The target is a lactococcin 972 family bacteriocin from Micrococcales.

Target sequence: MATAETSWVGGGYWDRGADNKDVWSFYDHATKVHKASTLGREGTKSSGWIQPGKRAISIQLVKLSGNRAYYDFK

Starting nanobody, numbered sequentially along its chain: EVQLVESGGGTVQPGGSLRLSCEVSGTISRIFAMGWDRQAPGKQRELVATIFSSGSRNYADSVKGRFAISRDKDKNTVYLEMNNLKPEDTAVYYCDVAFRSVGNPDAYLSWGQGTQVTVSS

The two are predicted to dock like this:
Amino acid sequence: MATAETSWVGGGYWDRGADNKDVWSFYDHATKVHKASTLGREGTKSSGWIQPGKRAISIQLVKLSGNRAYYDFK
Amino acid sequence: EVQLVESGGGTVQPGGSLRLSCEVSGTISRIFAMGWDRQAPGKQRELVATIFSSGSRNYADSVKGRFAISRDKDKNTVYLEMNNLKPEDTAVYYCDVAFRSVGNPDAYLSWGQGTQVTVSS
């Protein structure tokens, strides 16, 4: 079952979702150091802290359940 | 293996318009996002516009209202319509894609070689 959502959150643009194969998180922020993360087959996978104006991404294969997407900023 | 081919760059006067295209080809099983970055001489590469697989679009503040990103899913082609161009828009514009290849569990972020956009009197 596939889901995909996009929201303006924390002053940035967060696109995230999951389907039967992938879990993903994209978080763009024009002014703050920011991060995108996922919880999936490899556990928590992080983009690391990304400078303003650049893309933060996390993509991995899903596990059976409990796949999640996250964003953060400083 | 993927190939990204940008086109549509050129020189225009302030207030002019250009339409950039980027065709993505190769053994792709899934595209997560497509977009455009730009880099002016002596500056860092910066995101300009993104179109996500959901259809949602995001733009840098400096281009909001002037640029429009769109995608043709039949061709895996992304476009950037640039209107009311200004000298500060002068840069090399790169398309980018976040994708997974057929038969590969890893996902990738790739960029094209770029197309020059010059806005000058």

All structures and binding effects here are computed predictions that only experiments could confirm.

## Trial 1

What happens when the binder's CDR2 takes Phe52 to Leu and Arg57 to Pro?

Result: Predicted affinity is much lower, so the starting design remains the incumbent. Phe52 lay against target Tyr13, Asp15 and Phe26, while Arg57 made a backbone hydrogen bond to Tyr13. The variant cannot be placed reliably, perhaps because both interactions suffer.

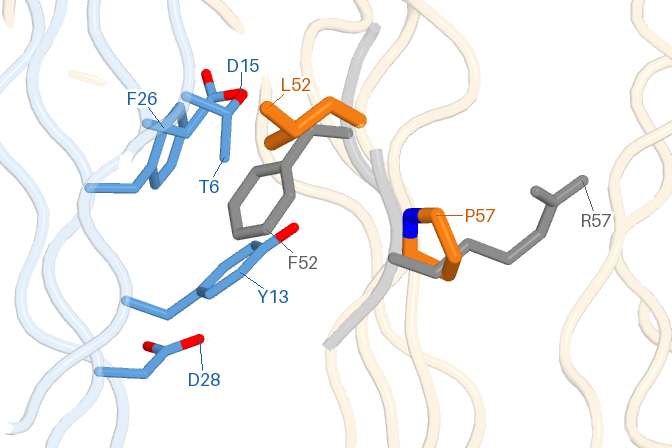
Phe52 to Leu and Arg57 to Pro, overlaid on the earlier pose (old side chains gray, new orange), near target Tyr13, Asp15 and Phe26 (blue). Dashes in these pictures mark polar contacts in a single prediction; the text goes by what most predictions agree on, which may be fewer bonds.

## Trial 2

How do Phe32 to Tyr and Ala33 to Pro fare in CDR1?

Result: The variant is a poorer predicted binder. Tyr32 keeps the packing against target Trp24, Phe26 and Ile59 and hydrogen-bonds to Asp22. Proline, like alanine, touches target Phe26. These similar contacts leave the decline unexplained.

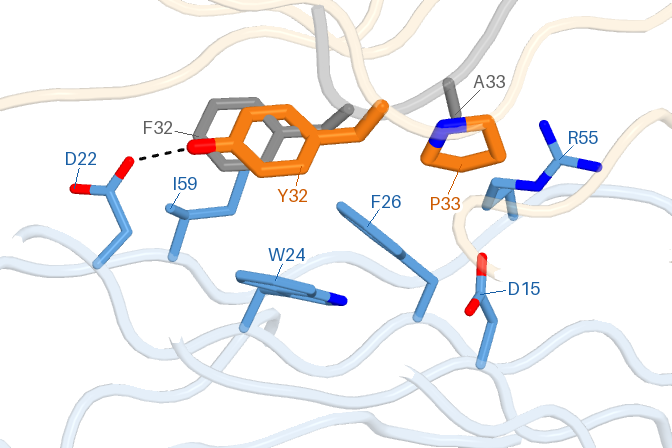
Phe32 to Tyr and Ala33 to Pro, with target Asp22, Trp24, Phe26 and Ile59.

## Trial 3

What follows from Phe52 to Leu, Ser56 to Thr and Asn58 to Ile in CDR2?

Result: These changes are predicted to diminish binding. Ser56 hydrogen-bonded to target Thr6, and Phe52 and Asn58 both met target Tyr13. Without a dependable pose, the cause is unclear, though both Leu52 variants have now lost ground.

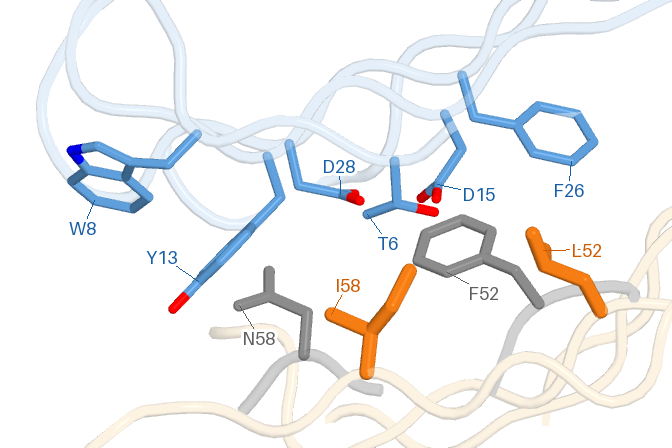
Phe52 to Leu and Asn58 to Ile, near target Thr6, Tyr13 and Asp15.

## Trial 4

What do Ala33 to Ile in CDR1 and Leu109 to Gln in CDR3 do?

Result: Predicted affinity is much higher, making this the incumbent. Ile33 retains contact with target Phe26 and also reaches Arg55, while Gln109 touches target Ile57 as leucine did. Binder Ser53 gains hydrogen bonds to target Asp15. Isoleucine plausibly fills space that alanine left empty, but neither change is tested alone.

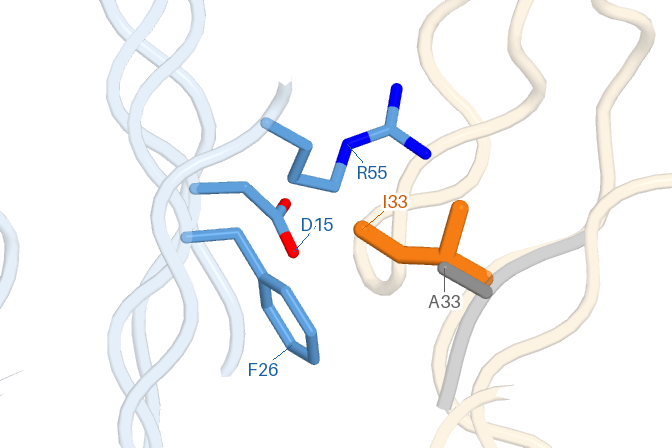
Ala33 to Ile, with target Asp15, Phe26 and Arg55.

## Trial 5

How does CDR3 respond to Phe99 to Ala, Ser101 to Leu and Asn104 to Asp?

Result: This is a poorer predicted binder than the incumbent. None of these positions consistently touches the target before or after, so any effect may be indirect, through loop shape.

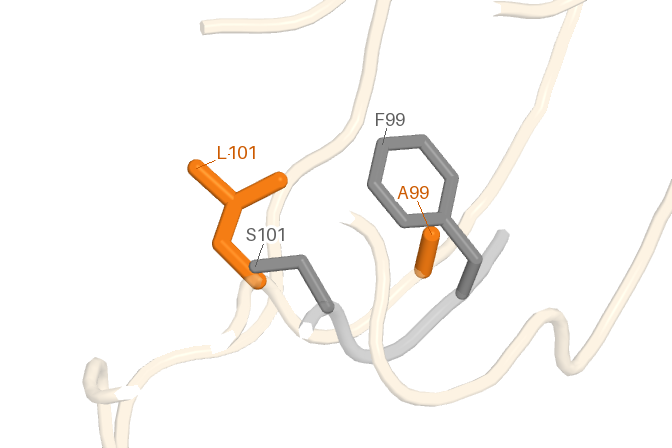
Phe99 to Ala and Ser101 to Leu, with no target residue close enough to draw.

## Trial 6

What if the binder takes Phe32 to Tyr, Phe52 to Arg and Asn58 to Thr?

Result: The combination is predicted to diminish binding sharply. Arg52 forms a salt bridge with target Asp15, but the binder shifts. Tyr32 merely grazes target Ile59, and positions 52 and 58 leave target Tyr13. The new charge pair apparently cannot replace the lost aromatic packing.

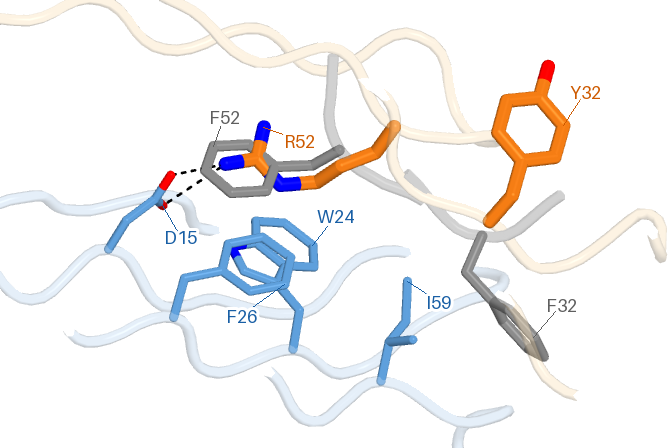
Phe52 to Arg and Phe32 to Tyr, with the old binder overlaid on the new pose, near target Asp15, Trp24 and Ile59.

## Trial 7

What comes of Phe32 to Lys in CDR1 and Thr50 to Asp in CDR2?

Result: Predicted affinity is far lower, and no credible pose emerges. Lysine probably suits the hydrophobic patch of target Trp24, Phe26 and Ile59 poorly, although replacing Thr50, which hydrogen-bonded to target Arg55, may also matter.

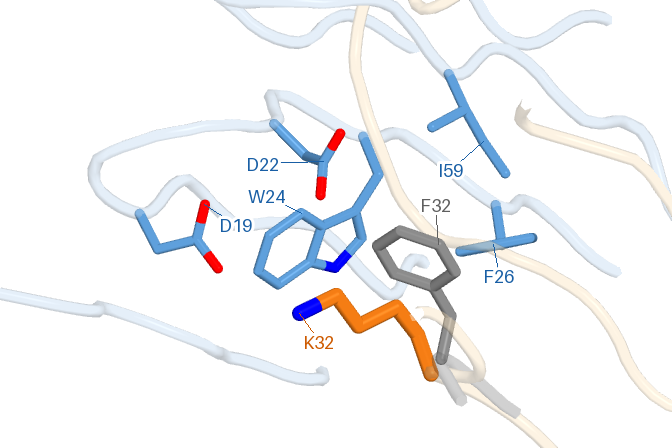
Phe32 to Lys on the earlier pose, near target Asp22, Trp24, Phe26 and Ile59.

## Trial 8

How does the binder fare with Arg30 to Lys and Ser54 to Thr?

Result: It is a better predicted binder and becomes the incumbent. Arg30 paired with target Asp19 and touched Trp24; lysine forms salt bridges with Asp19 and Asp22, as arginine did at the start. Thr54 keeps serine's hydrogen bond to target Thr6 and adds packing there, plausibly through its extra methyl group. Either change could be responsible.

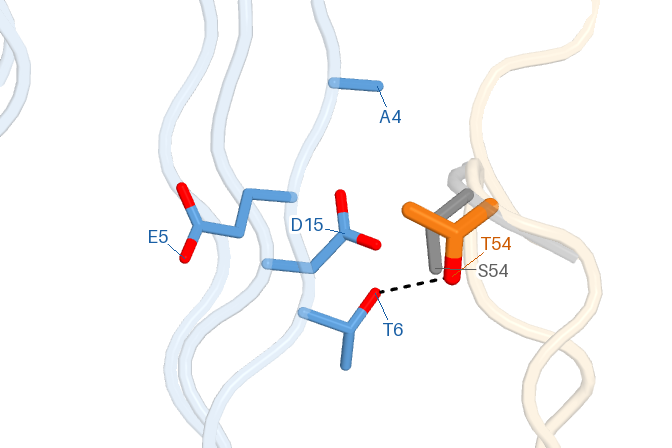
Ser54 to Thr, with target Ala4, Glu5 and Thr6.

## Trial 9

What about Phe52 to Tyr in CDR2 and Ala98 to Pro in CDR3?

Result: The pair is predicted to diminish binding greatly, leaving the pose uncertain. Ala98 rested against target Phe26, and proline may distort the backbone there. Alternatively, tyrosine's hydroxyl may crowd target Thr6, Tyr13 or Asp15.

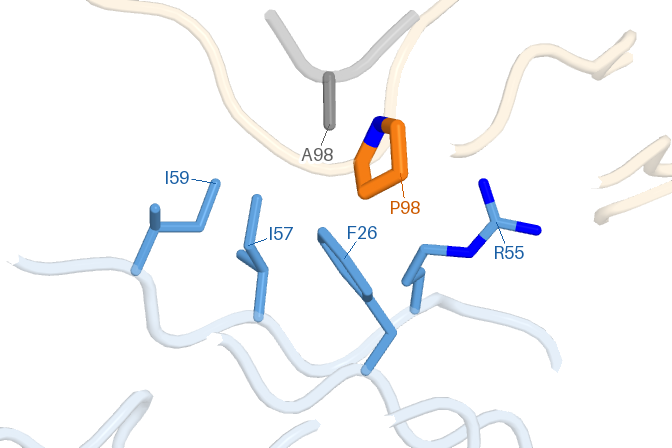
Ala98 to Pro on the earlier pose, near target Phe26, Arg55 and Ile57.

## Trial 10

Where do Phe32 to Asn and Asn58 to Ile take the binder?

Result: Predicted affinity is lower. Ile58 still meets target Tyr13, but the small, polar Asn32 only brushes target Phe26. The pose moves, binder Ile31 takes over much of Phe32's patch, and binder Lys30 loses its salt bridges. The ring may therefore help position CDR1.

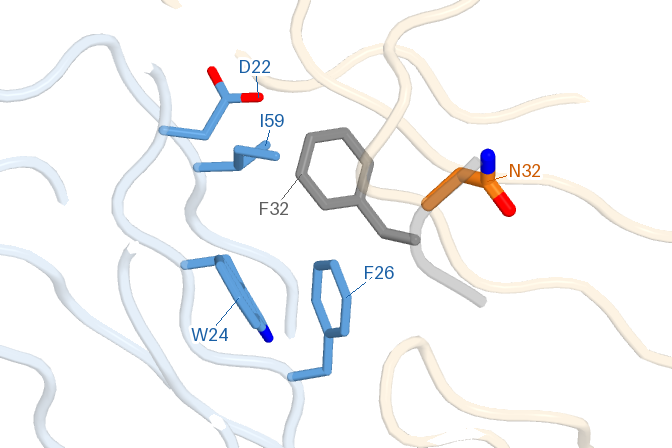
Phe32 to Asn, with target Asp22, Trp24, Phe26 and Ile59.

## Trial 11

What is the effect of Ile33 to Ala and Asn58 to Ile in the binder?

Result: A much poorer predicted binder emerges, with no settled placement. Ile33 touched target Asp15, Phe26 and Arg55, a span alanine probably cannot cover. That fits trial 4, though the change beside target Tyr13 may contribute.

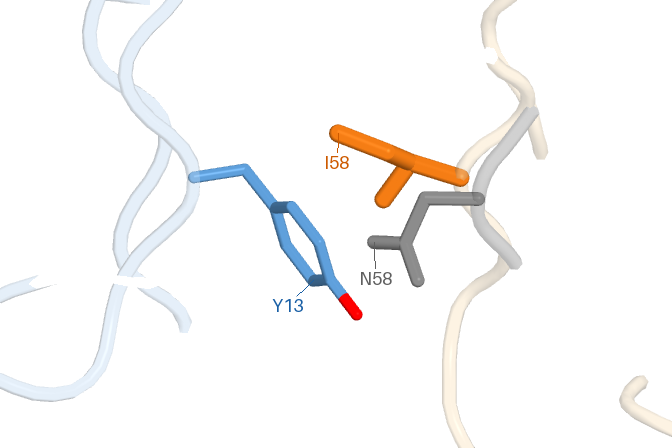
Asn58 to Ile on the earlier pose, beside target Tyr13.

## Trial 12

How do Lys30 to Glu, Thr54 to Ile and Gln109 to Glu affect the binder?

Result: Predicted affinity is far lower, and the new contacts cannot be assigned. Glu30 would probably repel target Asp19 and Asp22. Ile54 lacks the hydroxyl for bonding to target Thr6, and Glu109 would bring charge beside target Ile57.

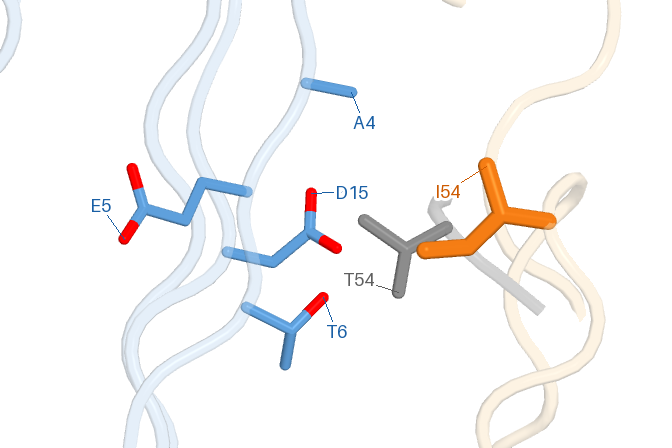
Thr54 to Ile on the earlier pose, near target Ala4, Glu5 and Thr6.

## Trial 13

What if CDR2 takes Thr54 to Ser, Ser56 to His and Asn58 to Ile?

Result: Together they are predicted to diminish binding severely, with no trustworthy pose. Positions 54 and 56 both contacted target Thr6. Earlier incumbents accommodated Ser54, so the bulkier His56, or Ile58 beside target Tyr13, seems a likelier cause.

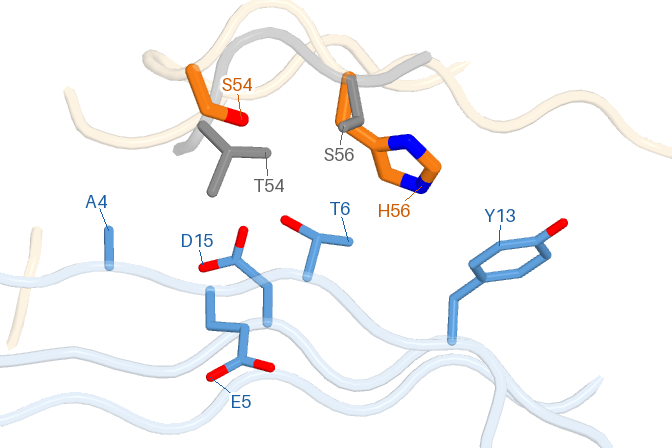
Thr54 to Ser and Ser56 to His on the earlier pose, near target Ala4, Glu5, Thr6 and Tyr13.

## Trial 14

What do Asn58 to Pro, Asp96 to Tyr and Ser101 to Leu do to the binder?

Result: They are predicted to boost binding, and all three enter the incumbent. Pro58 keeps contact with target Tyr13, while Leu101 has no lasting partner. Tyr96 trades a salt bridge with target Arg55 for packing against it. Aromatic rings pair well with arginine's flat, charged group, which may explain the gain, though this change is not isolated.

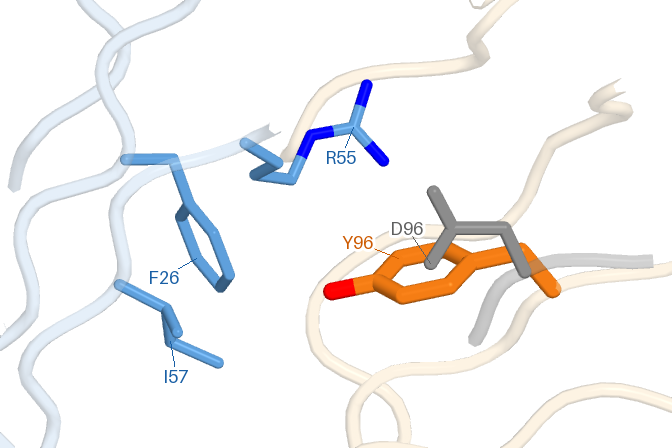
Asp96 to Tyr, with target Phe26, Arg55 and Ile57.

## Trial 15

What follows from Tyr96 to Lys and Asp106 to Gln in CDR3?

Result: Predicted affinity is much lower. Gln106 removes a negative charge near target Glu42, but Lys96 replaces ring packing with a positive charge beside target Arg55. That repulsion likely outweighs any relief.

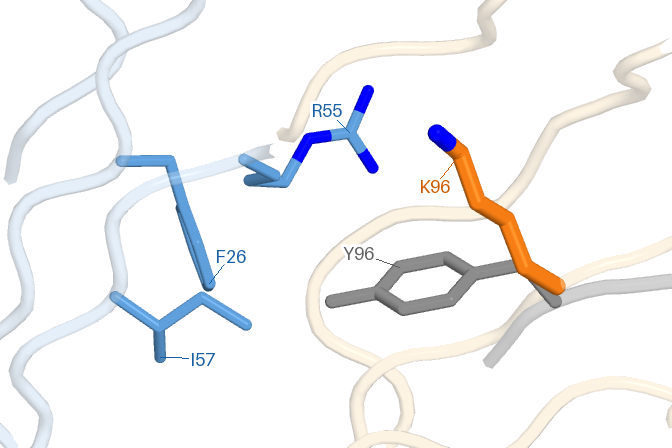
Tyr96 to Lys, with target Phe26, Arg55 and Ile57.

## Trial 16

How does the binder respond to Lys30 to Arg and Thr54 to Arg?

Result: It is a poorer predicted binder. Arg30 preserves the salt bridges to target Asp19 and Asp22. Arg54 touches only target Ala4, giving up packing on Glu5 and the hydrogen bond to Thr6, so it is the more probable cause.

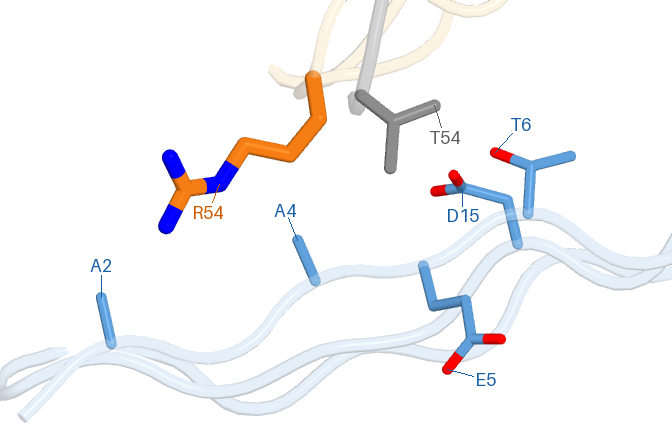
Thr54 to Arg, with target Ala4, Glu5 and Thr6.

## Trial 17

What happens with Thr50 to Leu, Ser53 to Glu and Tyr96 to Thr in the binder?

Result: Predicted affinity is far lower, and the variant finds no convincing pose. Thr50 and Tyr96 both engaged target Arg55, and their replacements probably weaken that hold. Ser53 hydrogen-bonded to target Asp15 and Trp24, where glutamate could bring crowding and repulsion.

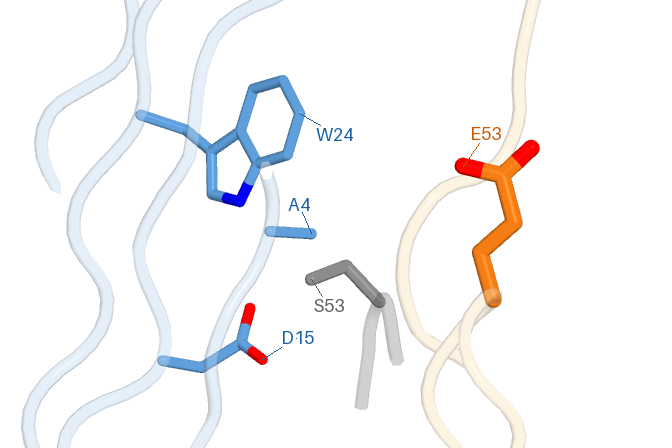
Ser53 to Glu on the earlier pose, near target Asp15 and Trp24.

## What this target wants

The best design comes from trial 14 and is a far better predicted binder than the start. It carries Arg30 to Lys, Ala33 to Ile, Ser54 to Thr, Asn58 to Pro, Asp96 to Tyr, Ser101 to Leu and Leu109 to Gln.

Final sequence: EVQLVESGGGTVQPGGSLRLSCEVSGTISKIFIMGWDRQAPGKQRELVATIFSTGSRPYADSVKGRFAISRDKDKNTVYLEMNNLKPEDTAVYYCYVAFRLVGNPDAYQSWGQGTQVTVSS

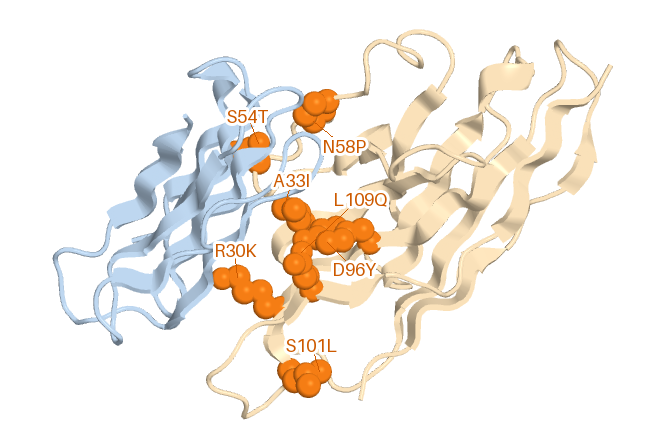
The final complex, with the target pale blue, the binder pale orange and side chains that differ from the start as orange spheres.

Because changes always came in groups, individual preferences are inferences. The predictions favor hydrophobic cover for the target's aromatic strand surface: binder Phe32 over target Trp24, Phe26 and Ile59, binder Ile33 against target Phe26 and Arg55, and binder Phe52 and Pro58 against target Tyr13.

Around this core, they favor a positive side chain at binder position 30 facing target Asp19 and Asp22. Small hydroxyl-bearing residues at binder positions 50, 53 and 54 suit target Arg55, Asp15 and Thr6 respectively, and tyrosine at 96 suits target Arg55.

The predictions disfavor replacing the binder's phenylalanines at 32 and 52, shrinking 33, putting bulky residues at 54 or 56, and using isoleucine at 58. They also argue against placing like charges opposite the target's aspartates or Arg55.